# Substitutions in a nanobody against nitrogen utilization protein B

The target was nitrogen utilization protein B from Candidatus Pelagibacteraceae.

Target sequence: MKSRTRTKLVQKIYEKTKNPDGVIDFGKDPYIRHIKKVFKGYFEQEEQLNEILSKSLSNEIKQKNLDSLLNIILKTSIYELKFCEKIPFKVVINQYLDVTAQFYGNDQKRLVNGVLDNVAKSINLSN

Starting nanobody, numbered sequentially along the chain: QVQLVESGGGLVQAGDSLRLSCAASGRTDRIFVMGWFRQAPGKERERVASIFWSDDYTDYADSVKGRFTISRDNAKRTLYLQMNTLKPEDTAVYYCAALDYDADWYWGQGTQVTVSS

The two are predicted to dock like this:
């Protein structure tokens, strides 16, 4: 699964968030089932994703102050780490760093890397 | 289905300003983000600035913060890059790029910016 698929996924979540009543056209993708699964799961689990993200941020960073797409990238990647157990954590992290790099500079990439590393460690310790 | 045409490049002296323009045509109703990228000889292409089409949120590479300003004019379907206080290290081919909501990138042909010392 390539970073383009995950770029499309976060774009569709962004589109839905900006227009909740709109119909989402997922188009065609070899991994369309994964896109739809994560899209649905994101909104079903959003309260838990918000809690995990908030706990994973440093004291200086408030979730409400993050740019909206960056917030979505973080929550979508946390969803995949937690609920997509067949995908290695390193693959998820690297793919979402690639997605982040399309839109943001090094500070945001370091934030994404740090948050996802912390979440992955937390999941491993609970297992 | 999106065509992008850059203009405004040229040869200038260090400290000068330039304004790049990018005219967008075709299917522009599904643009997610637009931006400027640049590639100097022997280096990888790098993102310079981006602007989100829905809310005008902007992001800049550290090397251009405070000197460059990205903006747009929706009525003219035009993206701009105001480049102030130009340095020789800003010398590159500058590309206009657009990403649509289907994760498809569209690129212009590029415009050369050369900054002499």
């Amino acid at each position: 699964m390539k970073s383009r698929t995950r770029t499309k996924l976060v774009q569709k979540i962004y589109e839905k968030t900006k227009n909740p009543d709109g119909v989402i056209d997922f188009g065609k993708d070899p991994y369309i089932r994964h896109i739809k699964k994560v899209f649905k799961g994101y909104f079903e689990q959003e309260e838990q994703l918000n809690e995990i993200l908030s706990k994973s941020l440093s004291n200086e960073i408030k979730q409400k102050n993050l740019d909206s797409l960056l917030n979505i990238i973080l929550k979508t990647s946390i969803y995949e780490l937690k609920f997509c157990e067949k995908i290695p954590f390193k693959v998820v992290i690297n793919q979402y760093l690639d997605v982040t790099a399309q839109f943001y500079g090094n500070d945001q990439k370091r934030l994404v890397n740090g948050v996802l590393d912390n979440v992955a460690k937390s999941i491993n310790l609970s297992n | 289905q999106v065509q992008l045409v850059e203009s405004g490049g040229g040869l200038v002296q260090a400290g000068d300003s330039l304004r790049l323009s990018c005219a967008a045509s075709g299917r522009t109703d599904r643009i997610f983000v637009m931006g400027w990228f640049r590639q100097a000889p022997g280096k990888e292409r790098e993102r310079v600035a981006s602007i989100f089409w829905s809310d005008d949120y902007t992001d800049y590479a550290d090397s251009v913060k405070g000197r460059f300003t990205i903006s747009r004019d929706n009525a003219k379907r035009t993206l701009y890059l105001q480049m102030n206080t130009l340095k020789p290290e800003d010398t590159a081919v500058y590309y206009c790029a657009a990403l649509d909501y289907d994760a498809d990138w569209y690129w212009g042909q590029g415009t050369q910016v050369t900054v002499s010392s």

All structures and binding effects here were computed, not measured, and reflect how a structure prediction model judged each interface.

## D104G

With D104G in CDR3, predicted affinity fell sharply. Asp104 had formed a salt bridge with the target's Arg4, and the mutant could not be placed reliably. Glycine removes the charge and loosens the backbone, either of which may have mattered.

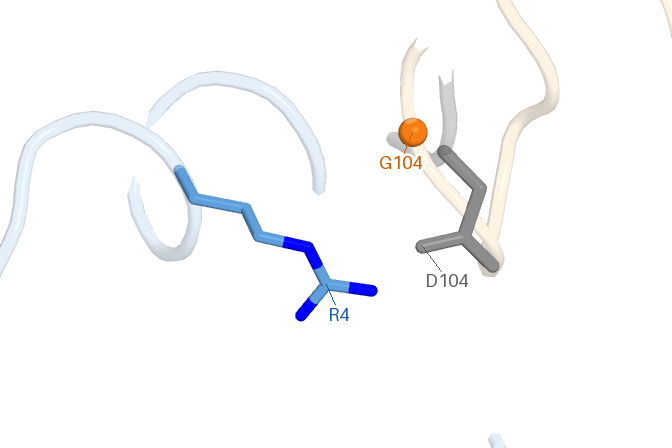
D104G beside target Arg4, overlaid on the earlier pose, with the old side chain gray, the new residue orange and target residues blue. The close-ups each come from a single predicted structure, whose polar contacts are dashed; some don't hold up in repeat predictions, and the text doesn't count them.

## R30S

R30S, in CDR1, gave a poorer predicted binder. Arg30 had paired with the target's Glu15 while lying near its like-charged Lys12. Serine made no lasting contact, so the salt bridge apparently outweighed the repulsion.

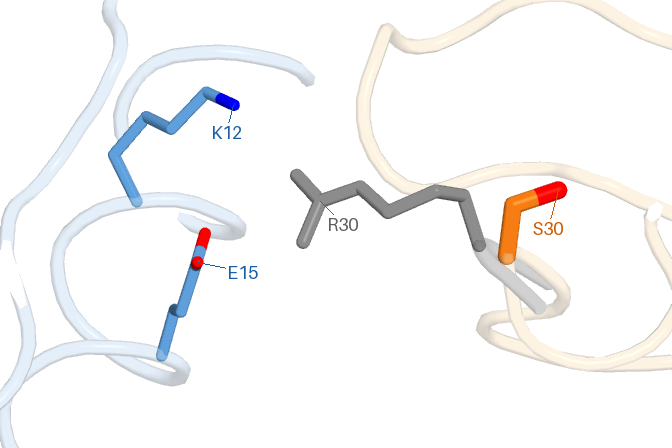
R30S with target Lys12 and Glu15.

## Y101W/W105M

This CDR3 mutant was a much poorer predicted binder. Tyr101 had rested against the target's Glu15 and made a backbone hydrogen bond to its Lys12, while Trp105 had hydrogen-bonded to target Gln102. No dependable pose emerged to show which substitution was responsible.

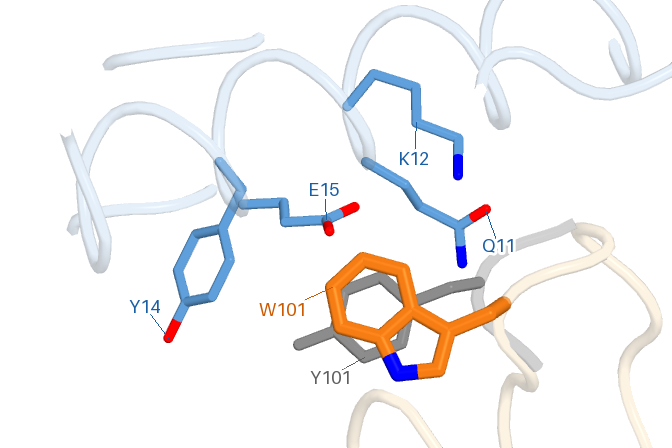
Y101W with target Gln11, Lys12, Tyr14 and Glu15.

## W53L

Predicted affinity was essentially unchanged by W53L in CDR2. Neither side chain touched the target consistently, although neighboring Ser54 gained packing against target Tyr14. The starting nanobody remained the best design so far.

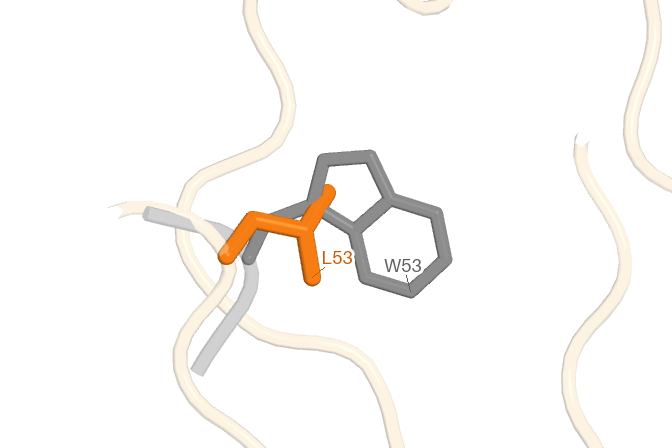
W53L, with no target residue near enough to draw.

## V33N/F52I/D56S/Y101W

Predicted affinity rose with these substitutions, spread across the three CDRs, and the mutant became the best design so far. Trp101 spread its larger ring over the target's Gln11, Tyr14 and Glu15. Asn33 lay against target Phe103 as valine had, Ile52 kept target Leu69 but lost Phe103, and position 56 stayed out of contact.

Elsewhere, binder Asp55 gained a hydrogen bond to target Ser68, and target Lys12 lost both its repulsion with binder Arg30 and its salt bridge with binder Asp102. Tryptophan's broader packing may have helped, but Y101W had also been in a much poorer predicted binder, so it cannot take the credit alone.

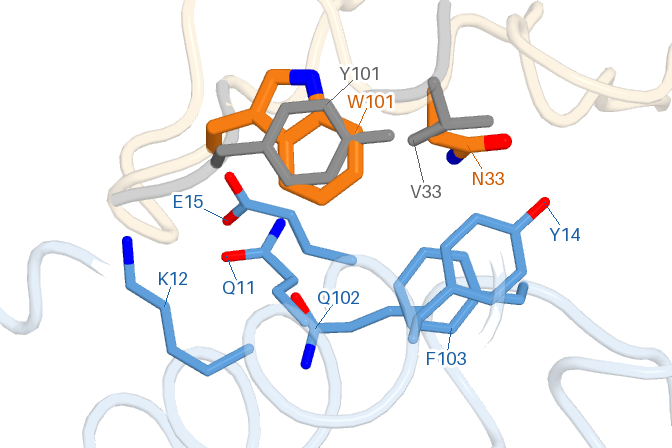
Y101W and V33N with target Gln11, Tyr14, Glu15 and Phe103.

## F32L/Y57H/D59G/D102N

A steep fall in predicted affinity followed these substitutions, again across all three CDRs. Phe32 had nestled among the target's Gln11, Tyr14, Leu69 and Phe103. Tyr57 and Asp59 had both leaned on target Tyr104, and the backbone of Asp102 had bonded to target Arg4. The mutant's placement was uncertain, perhaps because several contacts were disturbed at once.

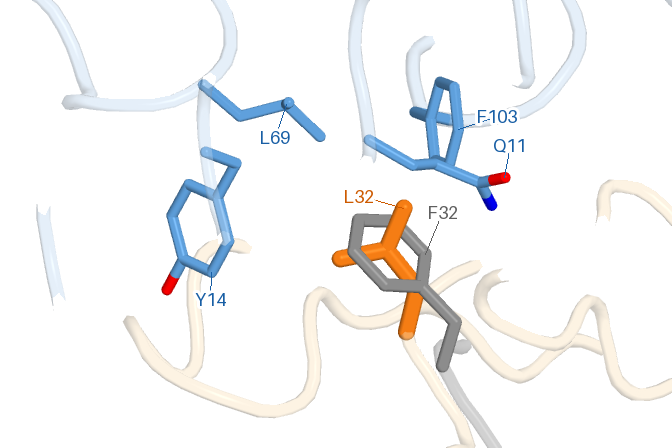
F32L with target Gln11, Tyr14, Leu69 and Phe103.

## I52F/Y57F

I52F/Y57F, in CDR2, made a far poorer predicted binder. The restored Phe52 reached the target's Phe103 and Tyr104 as well as Leu69, and Phe57 packed against target Asp67 and Tyr104 as tyrosine had. Binder Trp105 lost its hydrogen bond to target Gln102, but the contacts hardly explain so large a drop.

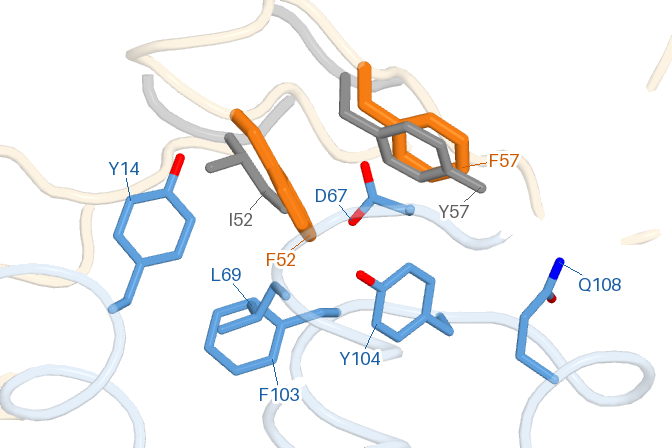
I52F and Y57F with target Asp67, Leu69, Phe103 and Tyr104.

## S50W/W105Y

Predicted affinity fell a long way with S50W/W105Y. In CDR2, Trp50 replaced serine's hydrogen bond to the backbone of target Phe103 with packing. In CDR3, Tyr105 kept the hydrogen bond to target Gln102 but lost the packing there. Binder Arg47 and Asp59 also stopped packing on target Tyr104, suggesting that the added bulk may have shifted this side of the interface.

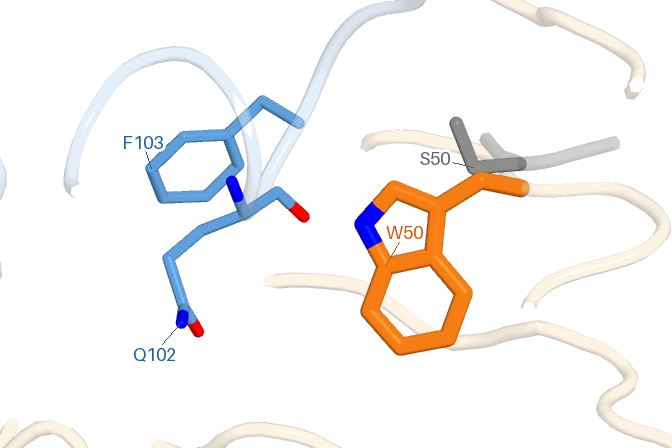
S50W with target Gln102 and Phe103.

## W53L/S54L

This CDR2 mutant was a better predicted binder and became the best design so far. Ser54 had hydrogen-bonded to the target's Tyr14, whereas Leu54 packed against both Tyr14 and Lys18. An aromatic ring and lysine's hydrocarbon stem are natural partners for leucine. Binder Asp102 also regained its salt bridge with target Lys12. Leu53 made no steady contact, and W53L had been neutral in the starting design, so S54L was the likelier contributor.

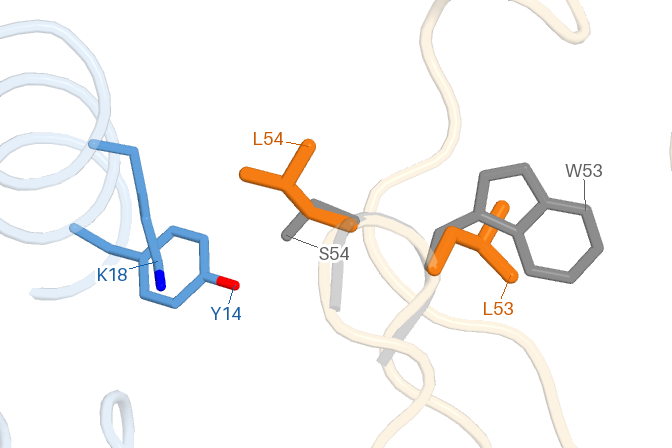
S54L and W53L with target Tyr14 and Lys18.

## D55R

D55R, also in CDR2, brought a large fall in predicted affinity. Asp55 had hydrogen-bonded to the target's Tyr14 and Ser68 while sitting near its like-charged Asp67. Arginine kept both bonds, packed against Tyr14 and turned the repulsion into a salt bridge. These seemingly favorable contacts do not account for the result.

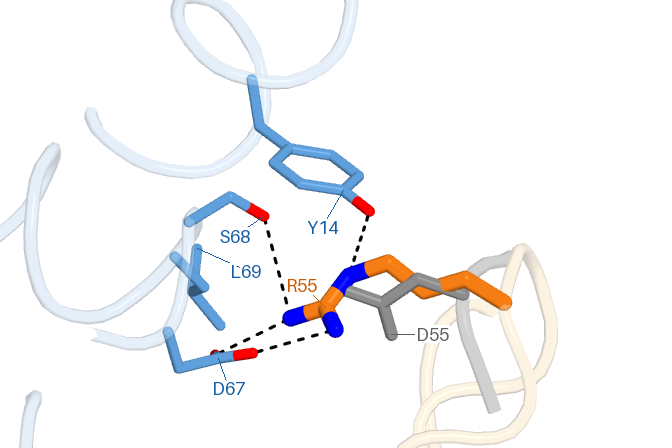
D55R with target Tyr14, Asp67, Ser68 and Leu69.

## Y57A

Predicted affinity rose with Y57A in CDR2, giving a new best design so far. Tyr57 had packed against the target's Asp67 and Tyr104, while alanine only grazed target Tyr14. Binder Ile52 and Asp55, however, now packed against Tyr14, and Asp55 traded its repulsion with target Asp67 for a salt bridge with target Lys18.

Removing the ring seems to have let the loop settle into a better position. That apparently outweighed the packing lost between binder Phe32 and target Leu69, and between binder Asn33 and target Phe103.

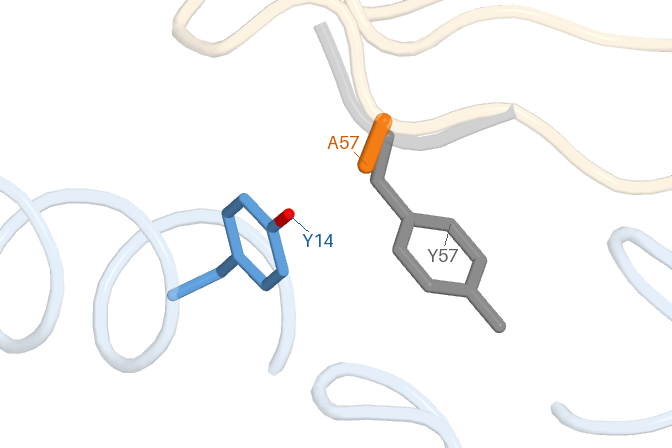
Y57A near target Tyr14, with the old binder overlaid on the new pose.

## N33D/L54R/D100P/D102Y

This mutant, altered in every CDR, was a much poorer predicted binder and had no reliable pose. Leu54 had packed on the target's Tyr14 and Lys18, and Asn33 had brushed its Phe103. The backbones of Asp100 and Asp102 had bonded to target Gln11 and Arg4, respectively. Proline could have distorted CDR3, and Arg54 could have repelled Lys18, but neither was tested alone.

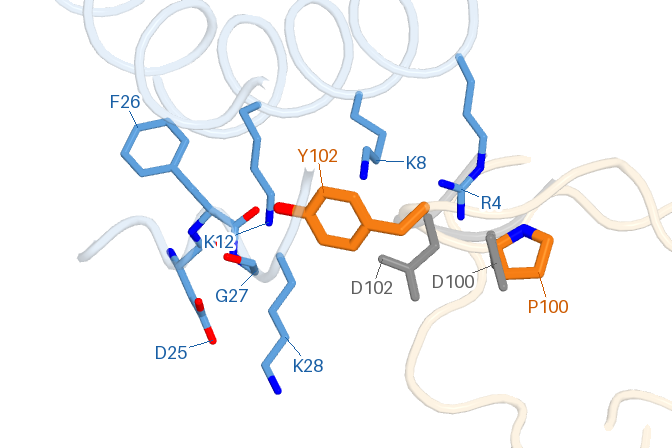
D102Y and D100P overlaid on the earlier pose, with target residues including Arg4, Lys8 and Lys12.

## I52S/D102I

I52S/D102I lowered predicted affinity greatly. Serine removed most of the hydrophobic side chain that CDR2 had set against target Tyr14. Isoleucine put a branched, uncharged residue where the CDR3 backbone had bonded to target Arg4. Either could explain why no convincing complex was modelled.

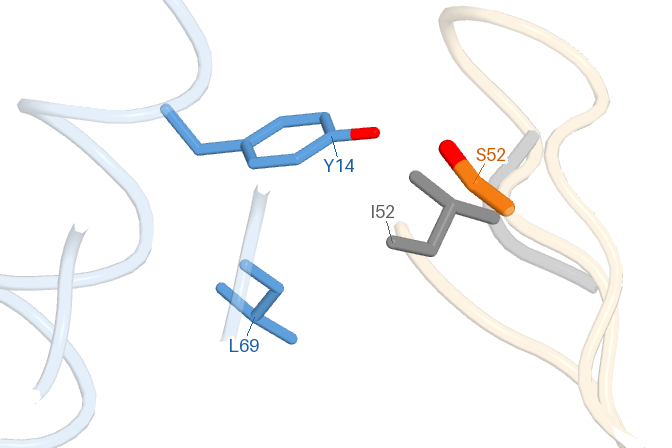
I52S overlaid on the earlier pose, with target Tyr14 and Leu69.

## F32D/L54Y/L99F/D104S

The result was a far poorer predicted binder, with no trustworthy placement. Asp32 put a charge where CDR1 had packed against the target's Gln11, Tyr14 and Phe103, and Ser104 removed the CDR3 charge that paired with its Arg4. Larger rings also replaced the leucines facing target Tyr14 and Phe103. The effects could not be separated.

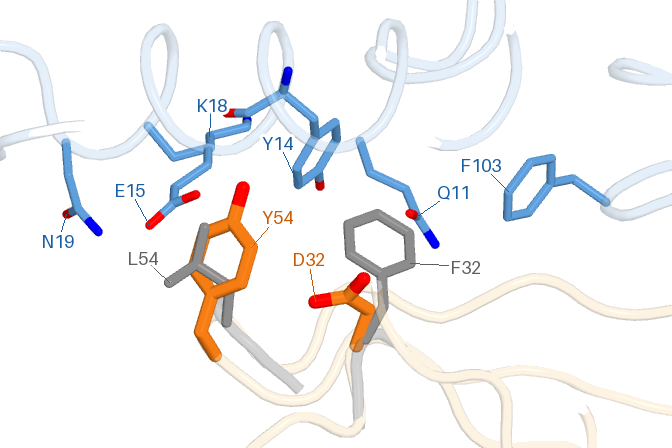
L54Y and F32D overlaid on the earlier pose, with target Gln11, Tyr14, Lys18 and Phe103.

## L54V/L99P/D102N/D104P

Predicted affinity fell heavily here, and the binding position was unresolved. Valine shortened the CDR2 side chain that had reached target Tyr14 and Lys18. In CDR3, prolines replaced Leu99, which had packed on target Phe103, and Asp104, the partner of target Arg4. Together with D102N, they may have reshaped the loop while stripping its negative charge.

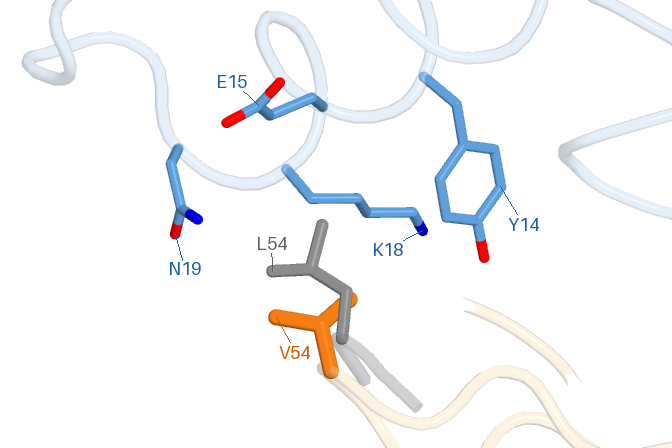
L54V overlaid on the earlier pose, with target Tyr14, Glu15, Lys18 and Asn19.

## I52V/A103G

Although each substitution removed just one carbon, I52V/A103G was a much poorer predicted binder. Val52 in CDR2 still packed against target Tyr14. In CDR3, Ala103 had fitted against the target's Thr7 and Lys8, which glycine scarcely reached. Losing that methyl group and loosening the loop is a plausible cause, though I52V may have contributed.

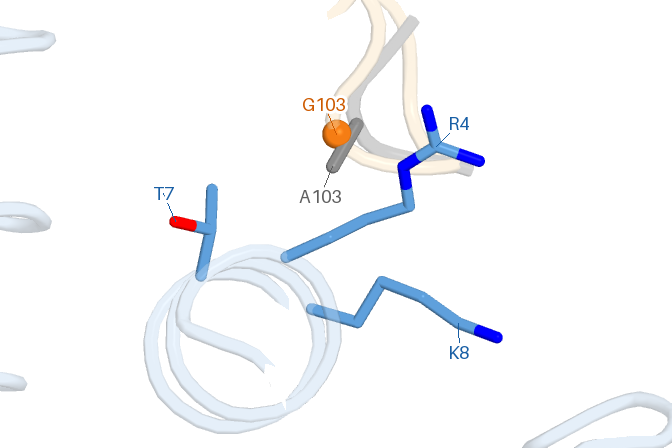
A103G with target Arg4, Thr7 and Lys8.

## D29S/I31L/D59S/W105M

These substitutions raised predicted affinity, and the mutant became the best design so far. In CDR2, Ser59 exchanged aspartate's packing on target Tyr104 for a hydrogen bond to target Asp67, an acidic partner better suited to a hydroxyl. In CDR3, Met105 packed against target Gln102 as tryptophan had. CDR1 positions 29 and 31 had no steady contact before or after.

Binder Glu44, Asn33 and Leu99 also gained contacts with target Asn106, Phe103 and Gln102, respectively, and a repulsion between binder Asp62 and target Asp107 disappeared. No single substitution could be credited. Like Y101W, W105M had fared differently in another combination.

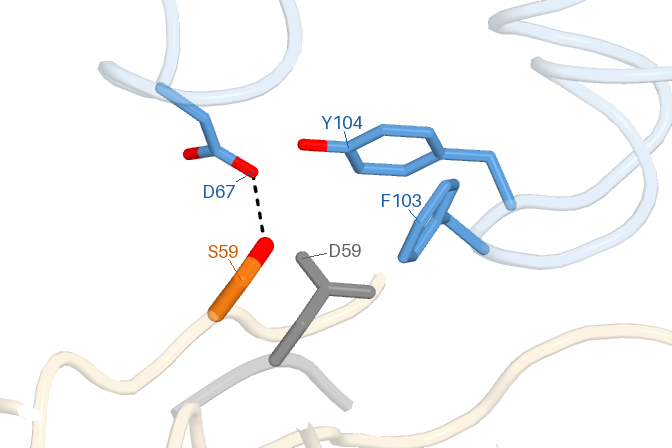
D59S with target Asp67, Phe103 and Tyr104.

## N33M/I52Y/D102E/A103L

Predicted affinity dropped steeply in this mutant. Met33 in CDR1 lost contact with target Phe103, and Tyr52 in CDR2 kept target Leu69 but lost Tyr14. In CDR3, Glu102 added a salt bridge to target Lys8, while Leu103 packed there but lost alanine's backbone bond to target Gln102. Binder Asp100 and Asp104 also lost their bonds to target Gln11 and Arg4, suggesting that the larger residues displaced the loop.

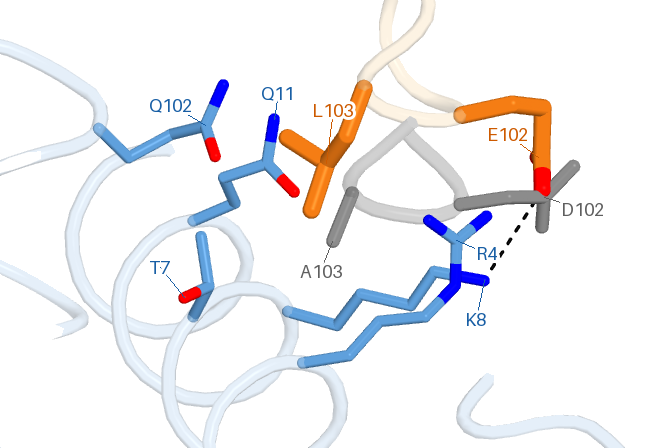
A103L and D102E with target Arg4, Thr7, Lys8, Gln11 and Gln102.

## The best design overall

The best design carried D29S/I31L/V33N/F52I/W53L/S54L/D56S/Y57A/D59S/Y101W/W105M. It was a far better predicted binder than the starting nanobody, with a confidently modelled interface.

Final sequence: QVQLVESGGGLVQAGDSLRLSCAASGRTSRLFNMGWFRQAPGKERERVASIILLDSATSYADSVKGRFTISRDNAKRTLYLQMNTLKPEDTAVYYCAALDWDADMYWGQGTQVTVSS

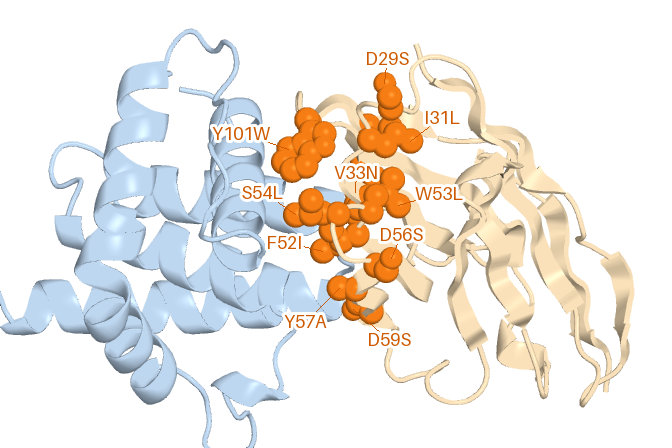
The final complex, with the target pale blue, the binder pale orange and side chains that differ from the start as orange spheres.

## What this target wants from a binder

The predictions favored a closely fitted CDR3. Acidic Asp104 paired with target Arg4, small Ala103 sat against target Arg4 and Thr7, and the backbones of Asp100 and Asp102 bonded to target Gln11 and Arg4. Every mutant altering binder position 102, 103 or 104 was a much poorer predicted binder, although only D104G was tested alone.

Hydrophobic side chains carried much of the remaining interface. Binder Phe32, Ile52 and Leu54 surrounded target Tyr14, Trp101 covered target Gln11, Lys12 and Glu15, and Leu99 and Met105 met the helix bearing target Gln102 and Phe103. In CDR2, the predictions also preferred an acid at position 55, near target Lys18, and a small residue at 57. The best design had a hydroxyl at 59, facing target Asp67.

The predictions argued against arginine at binder position 55 and against replacing Asp104 or shortening Arg30 to serine. Less directly, they disfavored glycine or proline in CDR3, extra bulk at 50, 52 or 103, and loss of the ring at 32. Added contacts alone did not ensure higher predicted affinity.